A binder for this site on a bacterial DUF6922 domain-containing protein has two kinds of chemistry to satisfy. The largely helical surface presents aromatic and aliphatic side chains that are favorable to bury, but beside them lie lysines, an arginine and backbone groups that need water or a polar partner.

Target: MRKLPYFLEKYFWDVDFPGIDKKTYSAFIIERILEFGDKKSIRWMMNSFNLDEIKEVIIASRILSKKSANFWQIIFKIERDNILCFRKPSLQKQKMIWKY

Starting nanobody (VHH): EVQLVESGGGLVQPGGSLRLSCTASGMIDSIIGMGWYRQAPGNQRELAATIYGESNTEYADSVKGRFTISRDKNTVYLQMNSLKPEDTAVYYCHLIKLRSSFSYPQYWGQGTQVTVSS

All structures and binding outcomes here are predictions, with no experiment behind them. Residues are numbered sequentially along each chain, not by an antibody scheme.

At the start, the binder's CDR1 touches target R43 and I75, CDR2 lies along target M46 to L51 and reaches K55 and K77, and CDR3 gathers around target F71. Each variant mutates the parent, the best design so far.

## Variant 1: S30->G

Carrying S30->G, the modelled complex appears about as stable as the parent's. Serine and glycine at this CDR1 position both only graze target K39 and R43, so the hydroxyl seems dispensable. Binder D29 gains a salt bridge to target K39, but the parent stays.

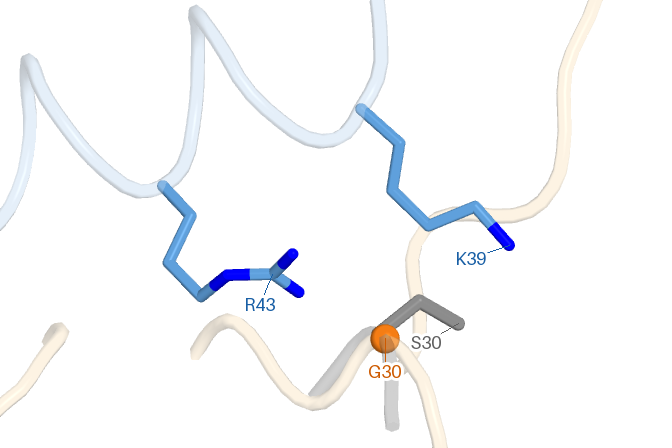
S30->G near target K39 and R43, with the old side chain gray, the new one orange and target residues blue. Only one of the repeated predictions is pictured each time, with dashes for its possible hydrogen bonds; some don't hold up in repeat predictions, and the text doesn't count them.

## Variant 2: N56->H

With N56->H, predicted binding gets far worse. In CDR2, the asparagine hydrogen-bonds to the backbone of target M46, F49 and L51 and packs against N50 and L51. The variant has no reliable pose, and the mutation is dropped. Histidine can also form hydrogen bonds, but its larger ring probably cannot match the amide's geometry.

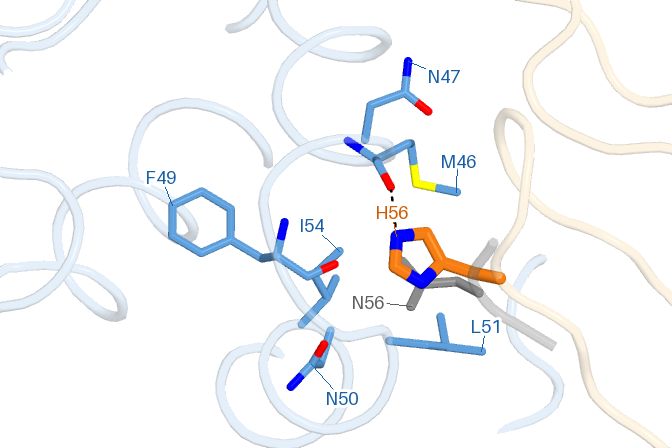
N56->H beside target M46, F49, N50 and L51.

## Variant 3: I32->L + E54->D

Per the model, binding after I32->L + E54->D moves upward, and both are carried forward. In CDR1, leucine keeps isoleucine's contact with target I75 and adds M46, perhaps because it branches farther from the backbone. In CDR2, the shorter acid preserves a backbone hydrogen bond with target N47. Better packing is plausible, but neither mutation is isolated.

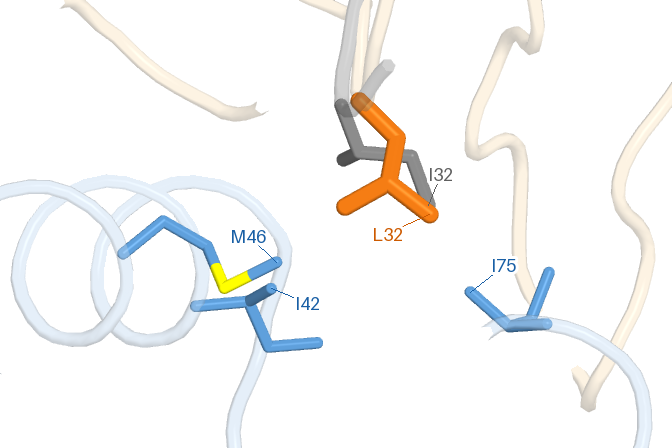
I32->L among target I42, M46 and I75.

## Variant 4: Y52->L + D54->Y + F102->Y

Y52->L + D54->Y + F102->Y leaves a much weaker predicted binder, with no dependable pose, and is discarded. In the parent, CDR2's Y52 packs on target L51 and F76 and hydrogen-bonds to the I75 backbone, a bond leucine's side chain cannot make. The other mutations add bulk beside target N47 and a hydroxyl where CDR3 meets target K67, S68 and F71. Any could be responsible.

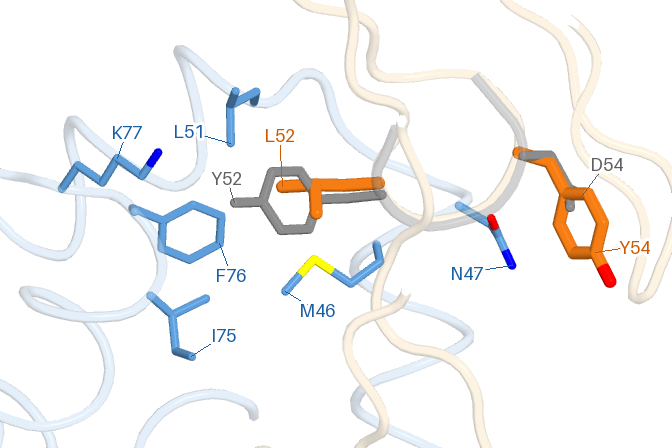
Y52->L and D54->Y near target N47, L51, I75 and F76.

## Variant 5: L32->I + Y52->H + F102->R

Carrying L32->I + Y52->H + F102->R, the modelled complex appears far less stable and cannot be placed with confidence. Isoleucine at 32 previously lacked the target M46 contact, histidine has less reach than tyrosine, and arginine brings positive charge toward target K67. These possible costs cannot be separated, and the parent remains.

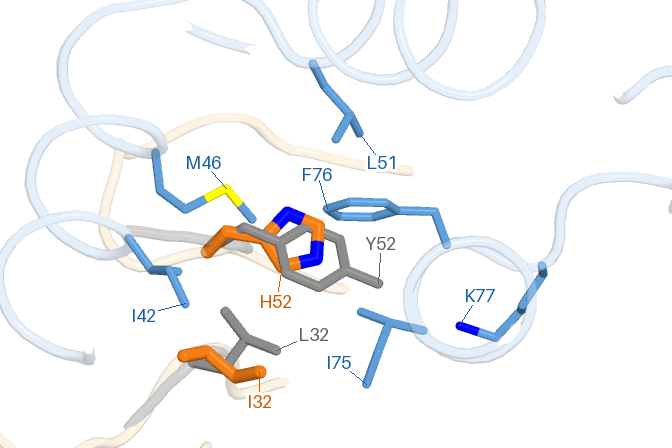
Y52->H and L32->I, laid onto the parent's pose, near target M46, L51, I75 and F76.

## Variant 6: L32->Y + Y52->L

When it comes to L32->Y + Y52->L, predicted binding gets much worse, again without a trustworthy pose. Tyrosine may crowd the space leucine fills against target M46 and I75, while position 52 loses its ring and hydroxyl. Neither is kept. Binder Y52 is replaced in variants 4 to 6, which suggests a common cause without proving one.

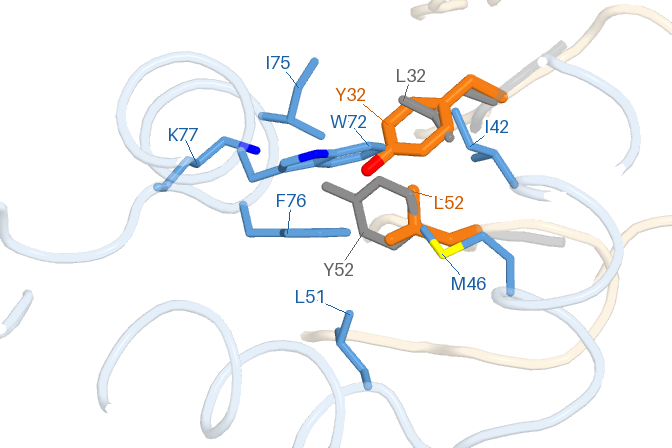
Y52->L and L32->Y, laid onto the parent's pose, near target M46, L51, I75 and F76.

## Variant 7: S55->I + S101->Q + S103->E

Per the model, binding after S55->I + S101->Q + S103->E rises, giving a new parent. Serines 55 and 101 had no steady target contact. Now CDR2's I55 packs on target N47 and CDR3's Q101 hydrogen-bonds to the backbone of target E35, while position 103 still only brushes target F71. Longer side chains seem to extend the interface, though the credit belongs to the set.

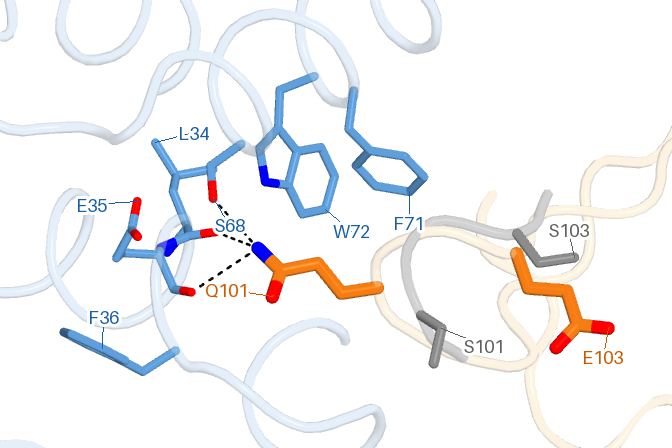
S101->Q and S103->E near target E35, S68 and F71, with the old binder laid onto the new pose.

## Variant 8: D29->H + D54->K + L98->P

D29->H + D54->K + L98->P makes a far weaker predicted binder with no credible pose, and is dropped. Binder D29 only skims target K39, but D54 now packs on and hydrogen-bonds with target N47, and CDR3's L98 packs on target K39 and I42. Removing two acids near a basic surface may hurt, as may proline's constraint on the loop.

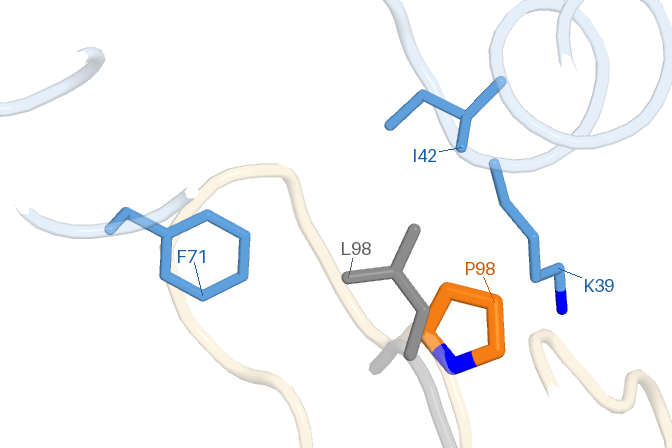
L98->P near target K39, I42 and F71.

## Variant 9: D29->W + L32->I + D54->F

Carrying D29->W + L32->I + D54->F, the modelled complex appears far less stable, and its pose is uncertain. The same two acids give way to large aromatics, and phenylalanine's side chain cannot hydrogen-bond to target N47. Isoleucine may also give up target M46. The culprit is unresolved, and the parent stays.

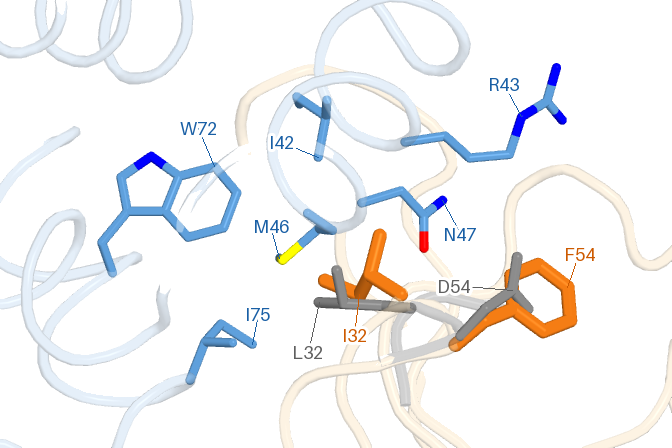
L32->I and D54->F near target R43, M46, N47 and I75.

## Variant 10: D54->E + E58->D + F102->G

With D54->E + E58->D + F102->G, predicted binding gets worse, so none is kept. Binder E54 retains only the backbone hydrogen bond with target N47. In CDR2, D58 preserves the salt bridge to target K55 and adds packing on L51. Glycine at 102 gives up the ring's packing on target K67, S68 and F71. The losses at 54 and 102 are the likelier causes.

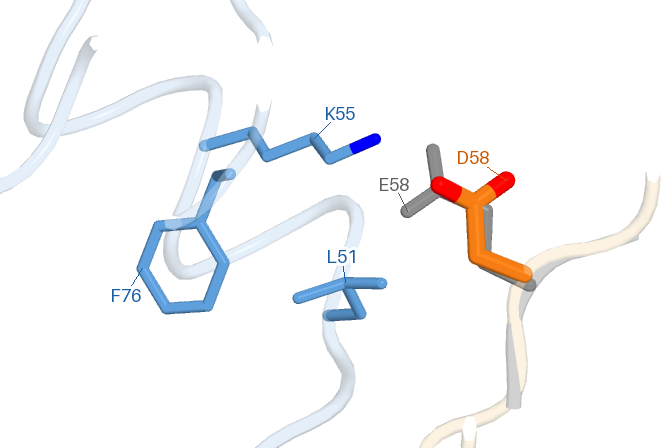
E58->D near target L51, K55 and F76.

## Variant 11: P105->A

Per the model, binding after P105->A moves sharply upward, and this becomes the parent. Neither residue at this CDR3 position touches the target steadily. Elsewhere, binder D29 gains a salt bridge to target K39, framework L47 packs on target K77, and binder Y52 packs on target I75, while binder L98 loses target I42. The effect looks indirect: removing proline's backbone constraint may let the binder seat better.

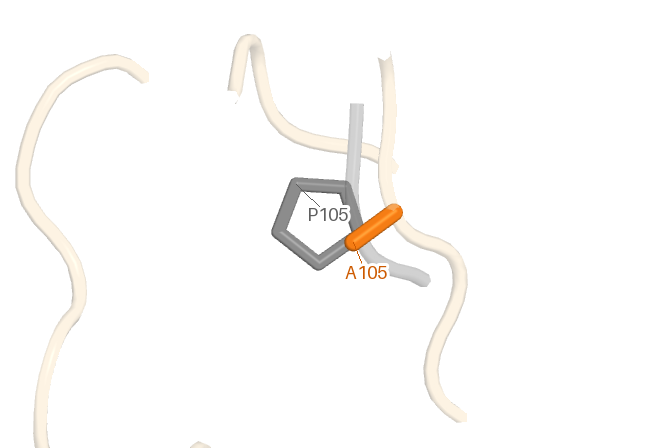
P105->A, with no target residue close enough to be drawn.

## Variant 12: S30->T + I96->L

S30->T + I96->L leaves a binder predicted to be about equally good, so the parent stands. Both conservative swaps keep their packing, position 30 on target K39 and CDR3's position 96 on target I75. Binder E58 gains a salt bridge to target K77 while binder L32 loses target M46, changes that may offset each other.

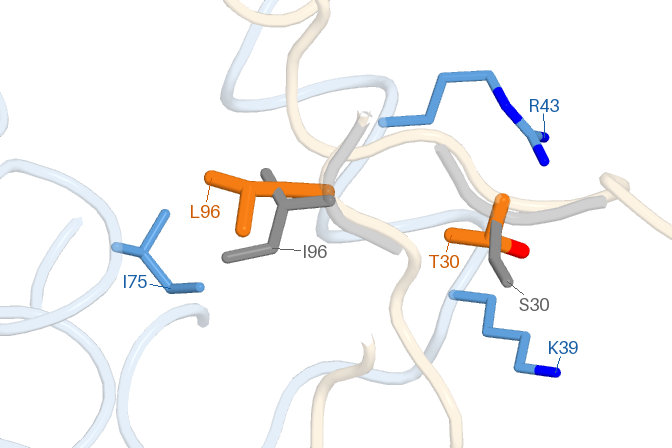
S30->T and I96->L near target K39, R43 and I75.

## Variant 13: Y52->D + T57->S + L98->I

Carrying Y52->D + T57->S + L98->I, the modelled complex appears far less stable, and the set is rejected. Binder Y52 packed on target L51, I75 and F76 and hydrogen-bonded to I75 and K77. Aspartate packs only on target M46 and sits near the like charge of binder E58, probably a costly exchange.

Position 57 in CDR2 loses a faint touch on target L51, and position 98 trades target K39 and F71 for I42. Binder D29, L47 and I96 also lose contacts, so the damage is widespread.

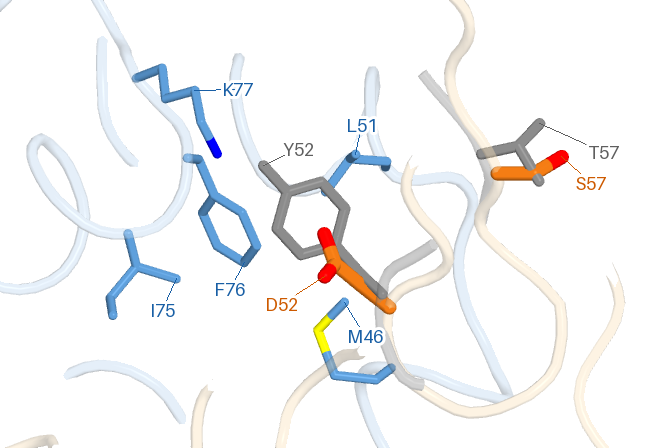
Y52->D and T57->S near target M46, L51, I75, F76 and K77.

## Variant 14: S30->G + G33->S + S100->A

When it comes to S30->G + G33->S + S100->A, predicted binding gets better, and all are carried forward. Position 30 loosens its contact with target K39, while 33 in CDR1 and 100 in CDR3 make no steady target contact before or after. Binder D54 gains a salt bridge to target R43, but framework R71 approaches that same positive charge and binder I96 loses target I75. The salt bridge may help, though these contacts do not identify which mutation matters.

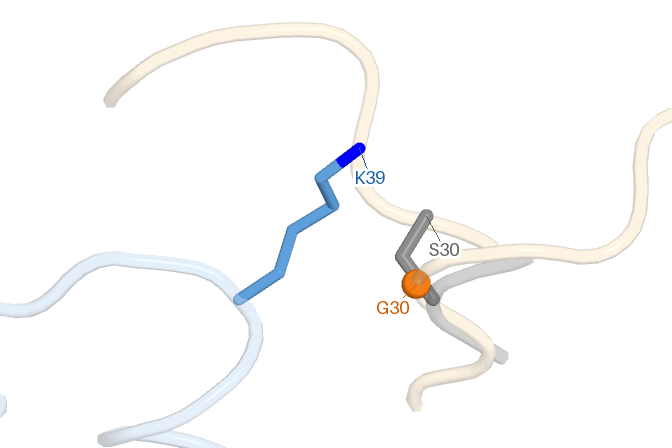
S30->G beside target K39.

## Variant 15: Y52->I

Per the model, binding after Y52->I moves downward, so tyrosine stays. Isoleucine keeps target L51 and F76 and adds M46, but loses the I75 packing and the K77 hydrogen bond. Binder L47 also leaves target K77. This mutation isolates position 52 and suggests that hydrophobicity alone cannot replace tyrosine's reach and hydroxyl.

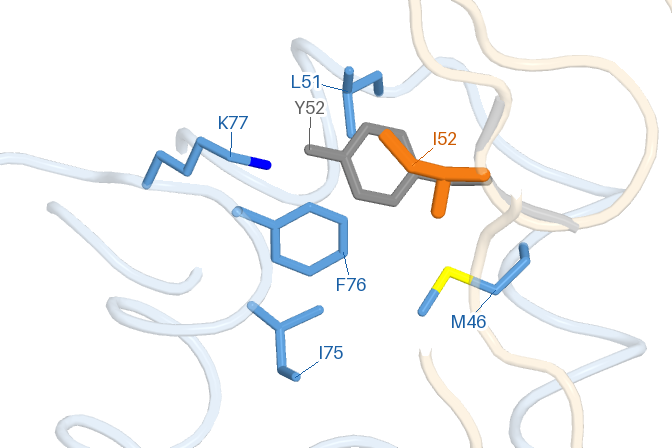
Y52->I among target M46, L51, I75, F76 and K77.

## Variant 16: E103->I

E103->I leaves an essentially equal binder by prediction, and is not adopted. Either side chain makes only glancing contact with target F71, so this CDR3 position seems indifferent to the switch from acidic to nonpolar.

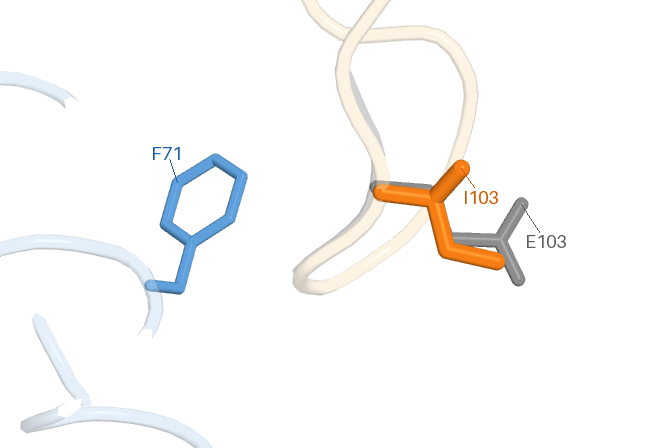
E103->I beside target F71.

## What the target wants

The best design is variant 14, predicted to bind far better than the start, with a confidently modelled interface. It carries S30->G + I32->L + G33->S + E54->D + S55->I + S100->A + S101->Q + S103->E + P105->A.

Final nanobody: EVQLVESGGGLVQPGGSLRLSCTASGMIDGILSMGWYRQAPGNQRELAATIYGDINTEYADSVKGRFTISRDKNTVYLQMNSLKPEDTAVYYCHLIKLRAQFEYAQYWGQGTQVTVSS

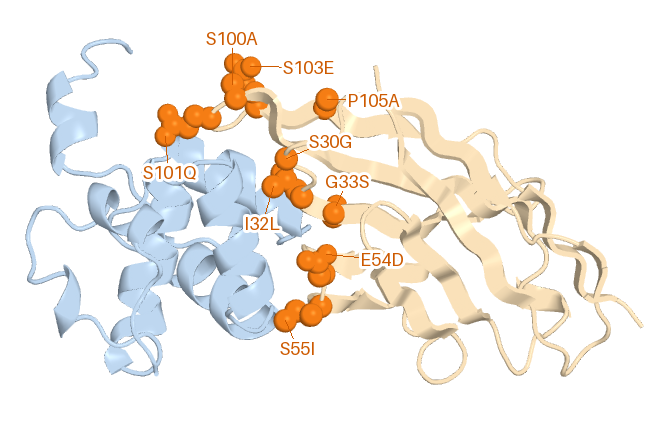
The final complex, with the target pale blue, the binder pale orange and side chains that differ from the start as orange spheres.

The predictions favor a precise CDR2. Binder N56 supplies a compact amide for the target backbone at M46, F49 and L51. Binder Y52 supplies a ring for target L51, I75 and F76 and a hydroxyl for K77. Single mutations support both choices.

Less directly, they favor nonpolar side chains around target F71 and I75, from binder L32, L98, F102 and the unmutated Y104. Around these, binder acids D29, D54 and E58 pair with target K39, R43 and K55, respectively, while binder I55 and Q101 reach target N47 and the E35 backbone. Binder positions 30 and 103 tolerate the changes tried.

The predictions argue against histidine at binder position 56, replacing its Y52, and proline rather than alanine at 105. Bulky or positive residues at 54 and loss of the ring at 102 also look risky, although that evidence comes only from combined mutations.